The target is a thioredoxin family protein from Bacillaceae.

Target sequence: MKEWTGDEVSRRIAAEERVIVYLYTPLCGTCQLAKKMMVVAEAALGMEVGMTDLNYAPKLALQYEVESVPCLLIFRNGEVAKRVYAFQSVEHVYHALKDA

Starting minibinder sequence: GEKEEKEEAYKIVKKLYKENPDKFKKLVKKLYGDDDEDGEEEVISLFALIFMNNNFTPEDFIKLIDRIIEKLA

Co-folded model of the target and the binder:
Amino acid sequence: MKEWTGDEVSRRIAAEERVIVYLYTPLCGTCQLAKKMMVVAEAALGMEVGMTDLNYAPKLALQYEVESVPCLLIFRNGEVAKRVYAFQSVEHVYHALKDA
Amino acid sequence: GEKEEKEEAYKIVKKLYKENPDKFKKLVKKLYGDDDEDGEEEVISLFALIFMNNNFTPEDFIKLIDRIIEKLA
């Protein structure tokens, strides 16, 4: 996963048919395990997934009503198509991405 | 069907595990840590799922493991 700013995320949402972003903060304990799941799923599927530290993207969290981290957002044609807060397993994350 | 495909993928991944024990052991440690007794089985099951859903050769699969280990550093 590459680190994206909130502005980069917004630009991609406007320009691309599908945008996948993993939202986290450094002090989020459960985000460490969720990141590992995202790394495996991204590598296995060959999909581009960005990662964004919400400490530096508060407008993104407000605009898309992100309630907690870790959070996976999948955008299609400028709109939120899928929102995942419960990173139960790598298999769960894998299927969430594959079905996007 | 899909059940037979899962069993075949599982068998293939178990063979890769036996042929590459150090890589898989490192991957299990990176994902689940040293204290997870079920970590090995969880990795085998996950990679069987990935193998089933992708047209990976065994060589591609080893490269995938190396890439994941590197990214989890």
């Amino acid at each position: 996963m590459k680190e994206w700013t909130g502005d980069e995320v917004s630009r991609r949402i406007a320009a691309e048919e599908r945008v996948i972003v993993y939202l986290y903060t450094p002090l989020c304990g459960t985000c460490q395990l969720a990141k590992k799941m995202m790394v495996v799923a991204e590598a296995a599927l060959g999909m581009e997934v960005g990662m964004t530290d919400l400490n530096y993207a508060p407008k993104l969290a407000l605009q898309y009503e992100v309630e907690s981290v870790p959070c996976l957002l999948i955008f299609r044609n400028g709109e939120v198509a899928k929102r995942v807060y419960a990173f139960q397993s790598v298999e769960h994350v894998y299927h969430a991405l594959k079905d996007a | 069907g899909e059940k037979e495909e899962k069993e075949e993928a599982y068998k293939i991944v178990k063979k890769l595990y036996k042929e590459n024990p150090d890589k898989f052991k490192k991957l299990v440690k990176k994902l689940y840590g040293d204290d997870d007794e079920d970590g090995e089985e969880e990795v085998i099951s996950l990679f069987a799922l990935i193998f089933m859903n992708n047209n990976f050769t065994p060589e591609d699969f080893i490269k995938l493991i190396d890439r994941i280990i590197e990214k989890l550093a």

All structures and binding effects described here are computational predictions, not experimental measurements.

## Step 1: Positions 53, 64 and 68

What happens when the binder changes asparagine 53 to tyrosine, leucine 64 to phenylalanine and isoleucine 68 to valine? Predicted affinity stays about the same, so the starting design remains the reference for comparison.

In helix 3, Tyr53 lies against target Tyr94 and His95, where Asn53 meets Tyr94 and Lys98. In helix 4, Phe64 covers target Ala43 and Ala44, as leucine does. The shorter Val68 loses target Val40 and only grazes Ala43, while binder Lys71 leaves target Val39. These shifts may be minor, or may offset one another.

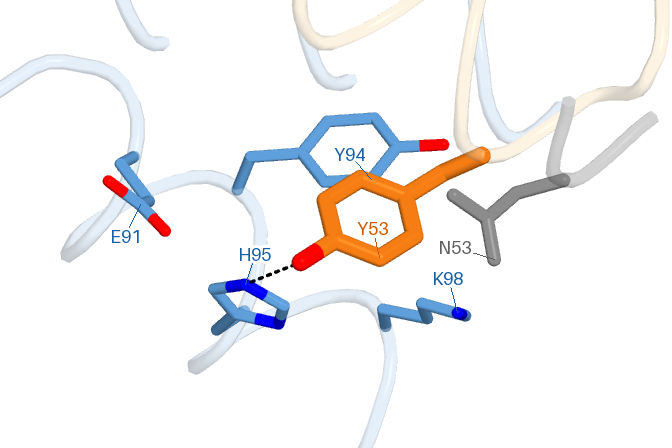
Asparagine 53 to tyrosine near target Glu91, Tyr94, His95 and Lys98, with the old side chain in gray, the new one in orange and target residues in blue. Each close-up shows one of several predicted models, with close polar atoms joined by dashes; the discussion ignores those that don't recur across predictions.

## Step 2: Positions 27 and 54

How does the binder fare with leucine 27 to valine and asparagine 54 to glutamate? The pair is strongly favored by the calculation and becomes the reference.

Position 27, in helix 2, makes no lasting target contact with either residue. Glu54, in helix 3, keeps asparagine's hydrogen bond to target Tyr94, also packs against that residue, and forms a salt bridge with target Lys98. Its greater reach and negative charge are the likeliest source of the gain, although it is not tested alone. Elsewhere, binder Leu31 gains target Lys36, and binder Ile68 loses target Ala43.

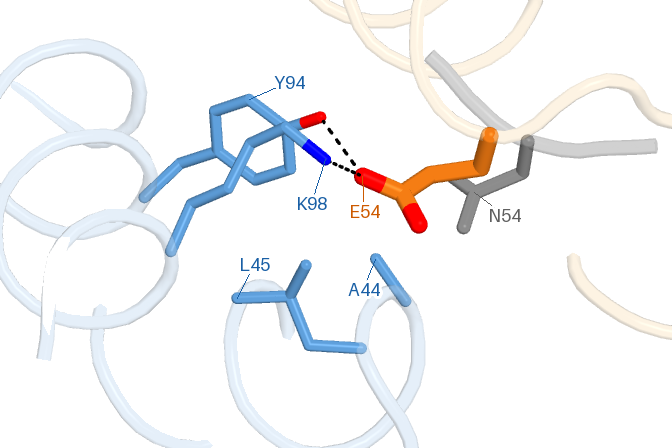
Asparagine 54 to glutamate, with target Ala44, Leu45, Tyr94 and Lys98.

## Step 3: Positions 31, 64 and 68

What follows from leucine 31 to tyrosine, leucine 64 to isoleucine and isoleucine 68 to phenylalanine? The variant scores far below the reference and is set aside.

The original side chains form a nonpolar cluster: Leu31 in helix 2 rests on target Lys36 and Val40, Leu64 on target Ala43 and Ala44, and Ile68 on target Val40. The variant has no reliable bound structure, so its contacts are unknown. Two new rings near Val40 might crowd the interface.

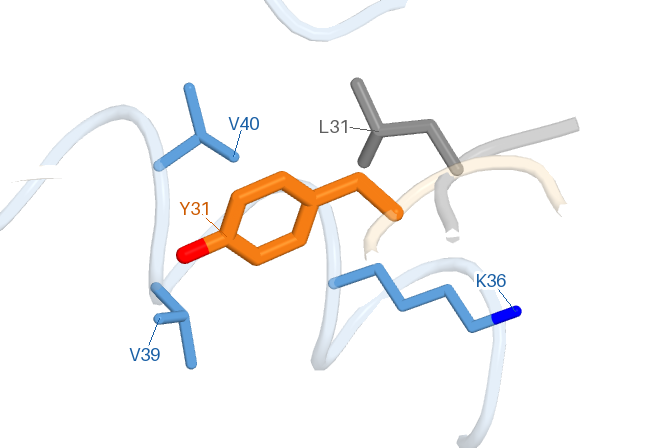
Leucine 31 to tyrosine, with target Lys36, Val39 and Val40.

## Step 4: Positions 45 and 64

What is the effect of serine 45 to tryptophan with leucine 64 to alanine? Together they are predicted to be very harmful, and neither is kept.

Binder Ser45, in helix 3, has no consistent target contact, whereas Leu64 covers target Ala43 and Ala44. The variant cannot be placed on the target with confidence. Alanine may be too short to cover such small residues, or the bulky tryptophan may disturb the binder itself.

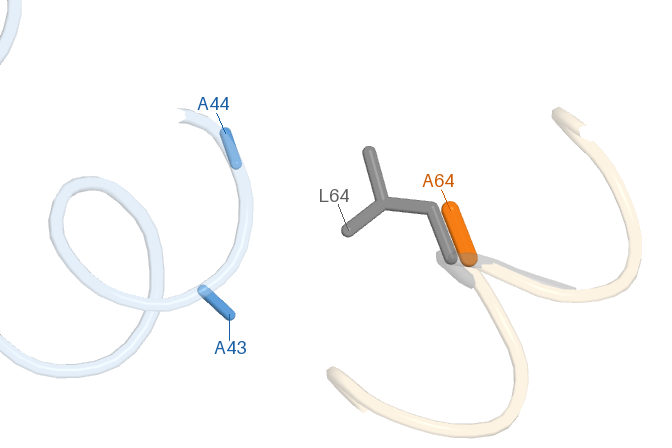
Leucine 64 to alanine, with target Ala43 and Ala44.

## Step 5: Positions 30 and 53

Where do lysine 30 to leucine and asparagine 53 to glutamate take the design? Predicted affinity increases, and both substitutions enter the reference.

Position 30, in helix 2, hydrogen-bonds to target Lys36 through its backbone, so the bond survives the swap. Removing a positive charge near that lysine may ease repulsion. Asn53 by now only brushes target Tyr94, His95 and Lys98, while Glu53 forms a salt bridge with Lys98. Either change could account for the gain.

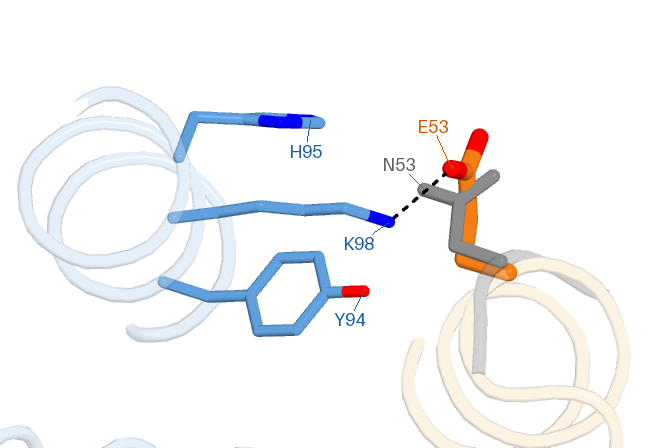
Asparagine 53 to glutamate, with target Tyr94, His95 and Lys98.

## Step 6: Positions 30 and 31

How does the calculation treat leucine 30 to glutamate with leucine 31 to tyrosine? It disfavors the pair, leaving the reference unchanged.

Glu30 retains the backbone bond to target Lys36 but gains no salt bridge. Tyr31 keeps leucine's contacts with target Lys36 and Val40 and extends to Leu33, Met37 and Val90. Meanwhile, binder Ile50 loses target Tyr94. The ring may shift the binder out of its preferred position, though Glu30 could also be responsible. A broader footprint does not guarantee a better prediction.

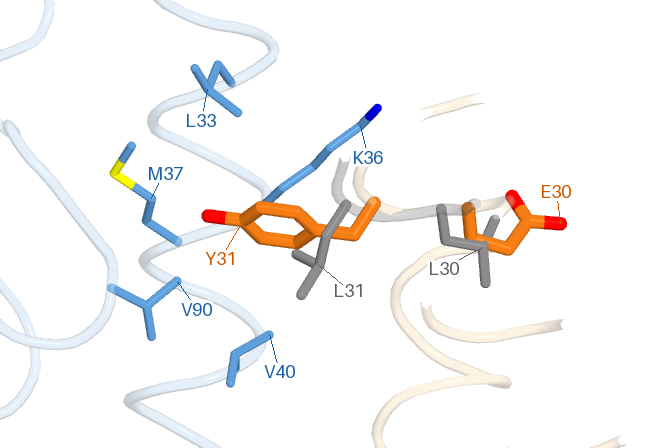
Leucine 31 to tyrosine and leucine 30 to glutamate, with target Leu33, Lys36, Met37, Val40 and Val90.

## Step 7: Positions 30, 31 and 72

What comes of leucine 30 to alanine, leucine 31 to asparagine and leucine 72 to valine? They are expected to hurt considerably and are dropped.

All three leucines meet target Lys36, with Leu31 also touching target Val40 and Leu72, in helix 4, touching target Val39. No dependable binding arrangement emerges for the variant. Smaller or more polar replacements plausibly leave the two valines and the lysine's hydrocarbon stem poorly covered.

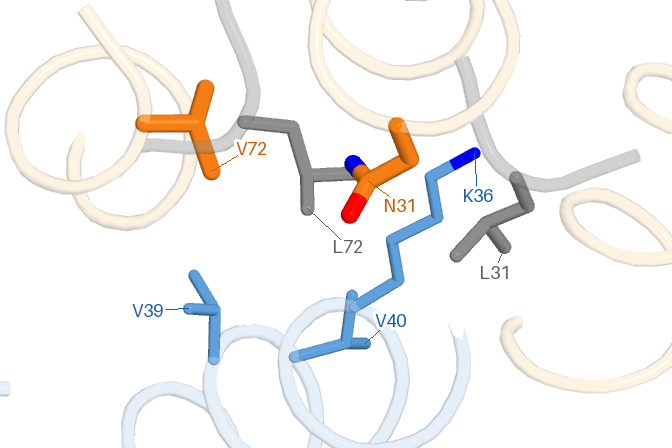
Leucine 31 to asparagine and leucine 72 to valine, with target Lys36, Val39 and Val40.

## Step 8: Positions 37 and 54

What do glutamate 37 to aspartate and glutamate 54 to phenylalanine do? Predicted affinity decreases sharply, and the reference stands.

Binder Glu37, in helix 3, has no regular target partner, and aspartate preserves its charge. Phenylalanine's side chain, however, can supply neither Glu54's hydrogen bond to target Tyr94 nor its salt bridge to target Lys98. That makes position 54 the stronger suspect, although the variant's placement is too uncertain to inspect.

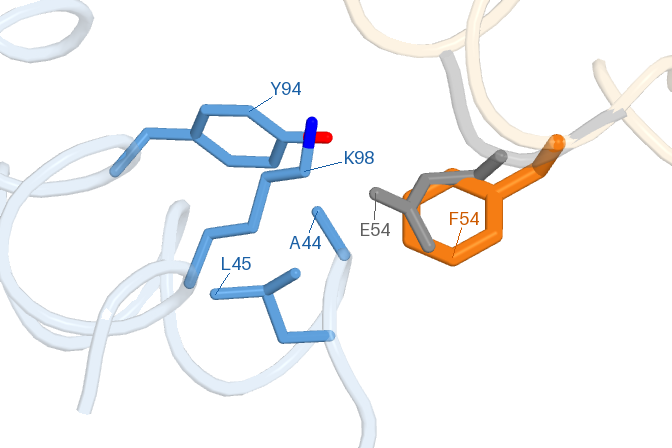
Glutamate 54 to phenylalanine, with target Ala44, Leu45, Tyr94 and Lys98.

## Step 9: Positions 54 and 72

How does glutamate 54 to asparagine perform alongside leucine 72 to glycine? This combination is heavily disfavored by the calculation and is not retained.

Asn54 still hydrogen-bonds to target Tyr94 but loses the packing there and the salt bridge to target Lys98. Gly72 gives up target Lys36 and scarcely reaches Val39; glycine also tends to destabilize helices. Binder Leu30 gains packing with target Lys36, Leu31 with target Val90, and Glu53 hydrogen-bonds to target Tyr94, but these additions apparently fail to compensate.

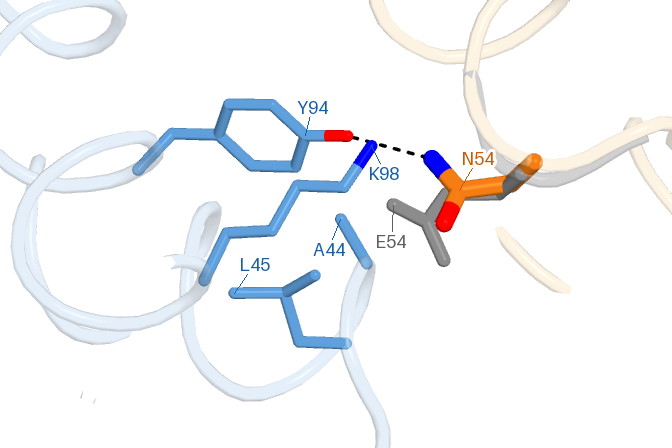
Glutamate 54 to asparagine, with target Ala44, Leu45, Tyr94 and Lys98.

## Step 10: Positions 2, 43 and 60

What results from glutamate 2 to arginine, valine 43 to leucine and aspartate 60 to glutamine? The variant scores above the reference and replaces it.

These binder positions lie in helices 1, 3 and 4, and none holds a contact with the target before or after. Contacts therefore do not explain the gain. Leucine and glutamine generally suit helices better than valine and aspartate, so a steadier binder fold is one possibility.

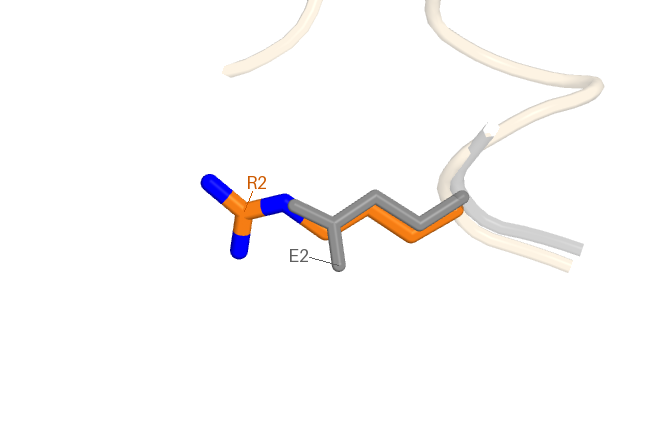
Glutamate 2 to arginine, with no target residue near enough to be drawn.

## Step 11: Positions 28 and 36

What about valine 28 to alanine with aspartate 36 to serine? The pair is predicted to be helpful and is carried forward.

Binder position 28 lies in helix 2 and position 36 in a loop. Neither engages the target consistently in either version, so the interface offers no explanation. Any benefit may come indirectly, through the binder's shape or charge.

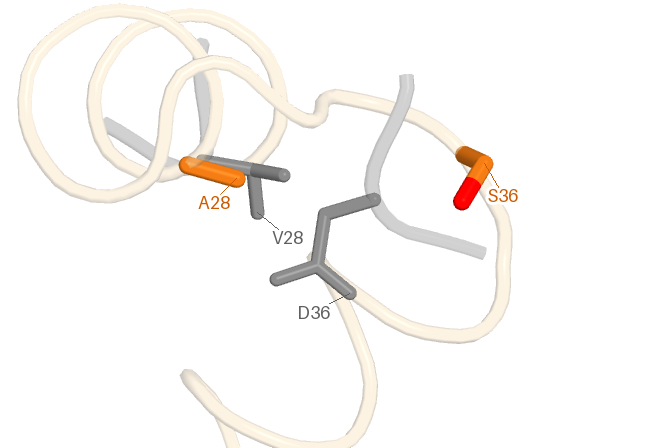
Valine 28 to alanine and aspartate 36 to serine, with no target residue close enough to show.

## Step 12: Positions 60 and 68

How do glutamine 60 to glutamate and isoleucine 68 to leucine compare with the reference? They are predicted to be harmless but bring no clear gain, so they are not adopted.

Position 60 remains without a target partner. Leu68 sits against target Val40 just as isoleucine does, consistent with their similar size and nonpolar character. Binder Leu72 picks up target Val40, while binder Ile50 loses target Tyr94.

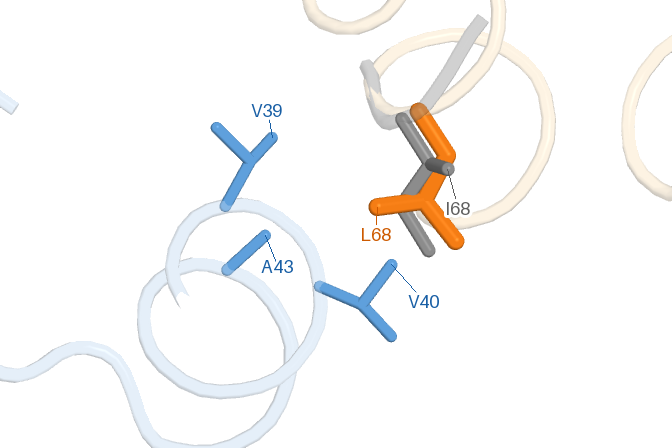
Isoleucine 68 to leucine, with target Val39, Val40 and Ala43.

## Step 13: Positions 30 and 54

What happens with leucine 30 to tryptophan and glutamate 54 to threonine? The design scores well below the reference, by a wide margin, and is discarded.

Its bound position is unresolved. Threonine is short and uncharged, so it cannot reproduce Glu54's salt bridge to target Lys98 and may not reach target Tyr94. Tryptophan could in principle keep the backbone bond to target Lys36, but its bulk may interfere.

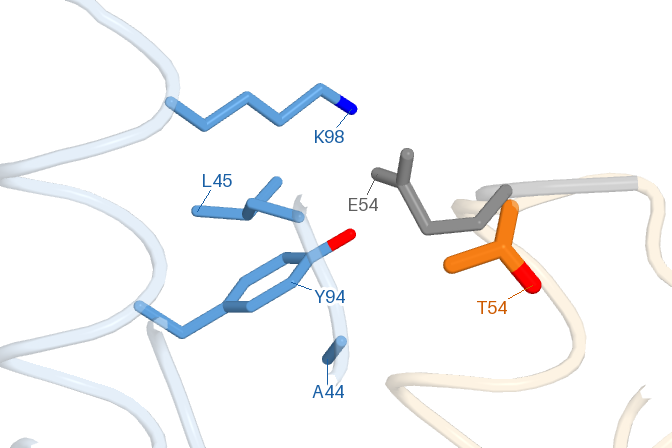
Glutamate 54 to threonine, with target Ala44, Leu45, Tyr94 and Lys98.

## Step 14: Positions 50 and 67

What is the outcome of isoleucine 50 to leucine with arginine 67 to tyrosine? Predicted affinity is essentially unchanged, and the reference stays.

Leu50, in helix 3, preserves isoleucine's packing against target Ala44 and Tyr94. In helix 4, Tyr67 settles on target Ala43, which arginine only skims, and the binder's loop residue Phe56 packs more fully against target Ala44. Extra coverage of these alanines seems to add little.

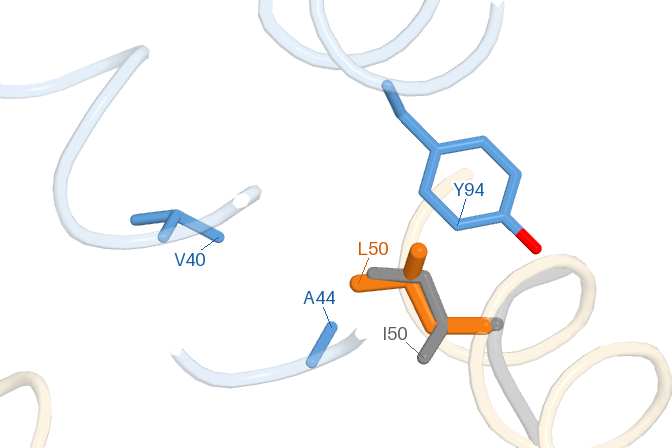
Isoleucine 50 to leucine, with target Val40, Ala44 and Tyr94.

## Step 15: Positions 56, 71 and 72

How does the design respond to phenylalanine 56 to isoleucine, lysine 71 to arginine and leucine 72 to asparagine? The set is expected to hurt severely and is left behind.

In the reference, Phe56 lightly touches target Ala44, Lys71 rests on target Val39, and Leu72 covers target Lys36 and Val39. The variant yields no trustworthy complex. Polar asparagine is a poor match for Leu72's nonpolar role, which fits steps 7 and 9, but the other two substitutions may contribute.

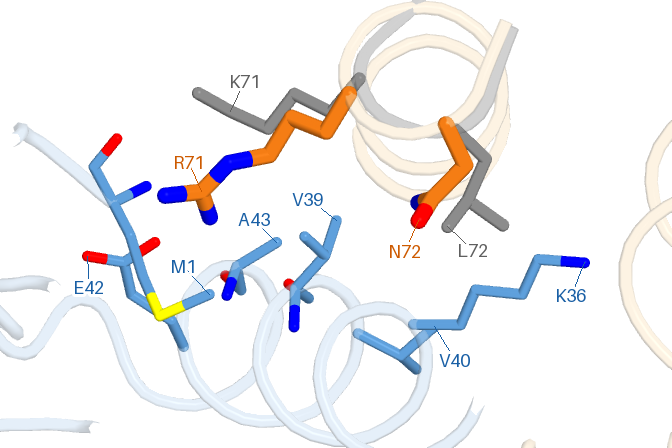
Leucine 72 to asparagine and lysine 71 to arginine, with the variant overlaid on the earlier design's pose beside target Met1, Lys36, Val39, Val40, Glu42 and Ala43.

## Step 16: Positions 50, 53 and 64

What follows from isoleucine 50 to leucine, glutamate 53 to arginine and leucine 64 to lysine? Predicted affinity decreases greatly, so the reference holds.

Leu50 keeps target Ala44 and Tyr94, as in step 14, making it an unlikely cause. Arg53 lies against target Tyr94 and His95, but loses the salt bridge and brings a like charge toward target Lys98. Lys64 touches target Ala43 and hydrogen-bonds to its backbone, yet leaves Ala44. Binder Phe56 and Ile68 gain target Ala44 and Ala43, respectively, while binder Leu49 loses target Tyr94. Either new positive charge could be costly.

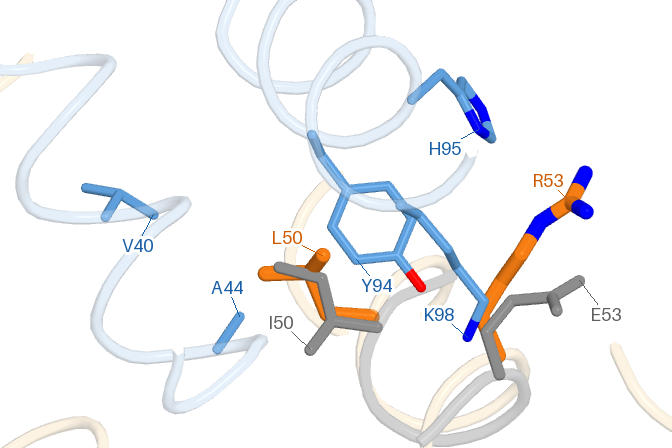
Isoleucine 50 to leucine and glutamate 53 to arginine, with target Val40, Ala44, Tyr94, His95 and Lys98.

## Step 17: Positions 1, 42 and 67

What do glycine 1 to asparagine, glutamate 42 to arginine and arginine 67 to isoleucine bring? They are favored by the calculation, giving a new reference.

Binder position 1, at the chain's start, and position 42, in helix 3, form no persistent target contacts. Ile67 only grazes target Ala43, like arginine before it. Binder Leu49 gains target His95 as Ile50 loses target Tyr94. These small shifts do not clearly explain the gain.

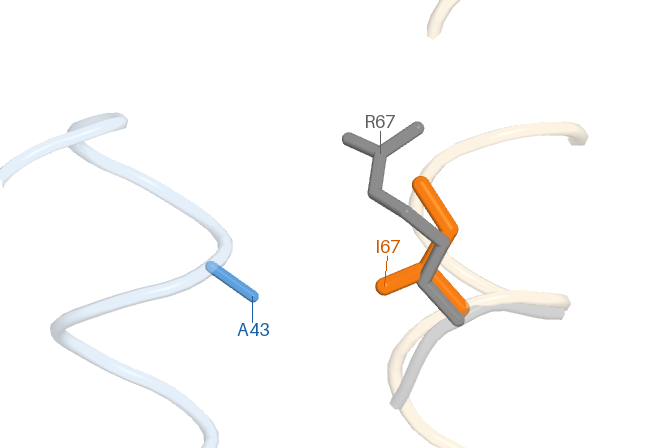
Arginine 67 to isoleucine, with target Ala43.

## Step 18: Positions 53, 54 and 67

How does the binder fare with glutamate 53 to aspartate, glutamate 54 to phenylalanine and isoleucine 67 to arginine? The combination is predicted to be highly harmful and is not kept.

In the reference, Glu53 now meets target Lys98 through a backbone hydrogen bond. Asp53 instead forms a salt bridge with that lysine, and both hydrogen-bonds to and packs against target Tyr94. Phe54 contacts target Leu45 and Tyr94 but gives up glutamate's polar interactions. Arg67 loses the faint contact with target Ala43, and binder Ile50 regains target Tyr94. Moving the polar contacts to position 53 apparently does not make up for Glu54, although the other substitutions may share the cost.

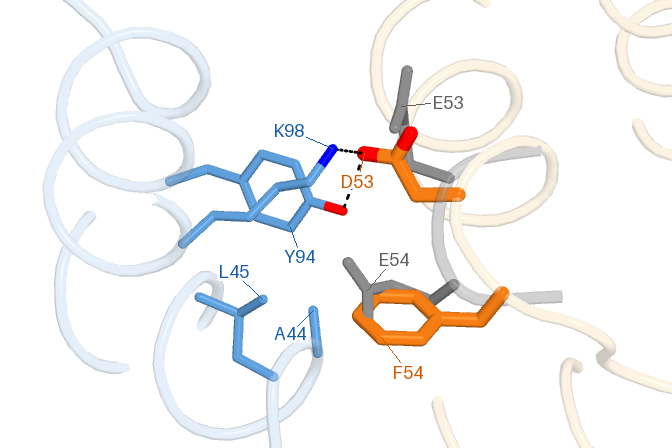
Glutamate 54 to phenylalanine and glutamate 53 to aspartate, with target Ala44, Leu45, Tyr94 and Lys98.

## What the predictions favor

The best design is the reference from step 17, which combines the substitutions of steps 2, 5, 10, 11 and 17. It scores far above the starting design, and its interface is modelled with confidence.

Final sequence: NRKEEKEEAYKIVKKLYKENPDKFKKVAKLLYGDDSEDGEERLISLFALIFMEENFTPEQFIKLIDIIIEKLA

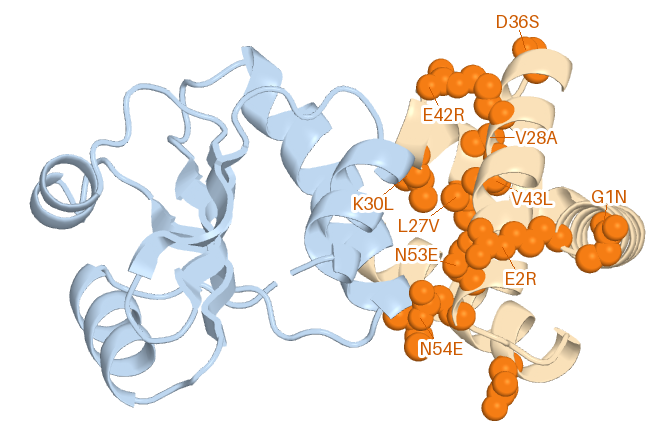
The whole final complex, with the target in pale blue, the binder in pale orange and side chains that differ from the start as orange spheres.

The predictions favor nonpolar coverage of the target helix running from Lys36 to Ala44. Binder Leu31 covers target Lys36 and Val40 and reaches Val90, while Leu30 adds a backbone bond to Lys36. Binder Leu72 and Lys71 meet target Val39, Ile68 meets Val40, Leu64 covers Ala43 and Ala44, and Ile50 adjoins Ala44. On the second target helix, binder Leu46 and Leu49 span Val90, Glu91, Tyr94 and His95. Leucine appears tolerated at binder positions 50 and 68, as do phenylalanine at 64 and valine at 68 in the one combination tried.

Near target Tyr94 and Lys98, the predictions favor acidic side chains, especially glutamate at binder position 54, which can hydrogen-bond to the tyrosine while pairing with the lysine. Glutamate at 53 is also part of the favored design.

Because substitutions come in groups, the cautions are inferences. The calculations argue against replacing binder Glu54 with an uncharged residue, placing a positive charge at 53 or 64, introducing tyrosine at 31, and making Leu31, Leu64 or Leu72 smaller or polar.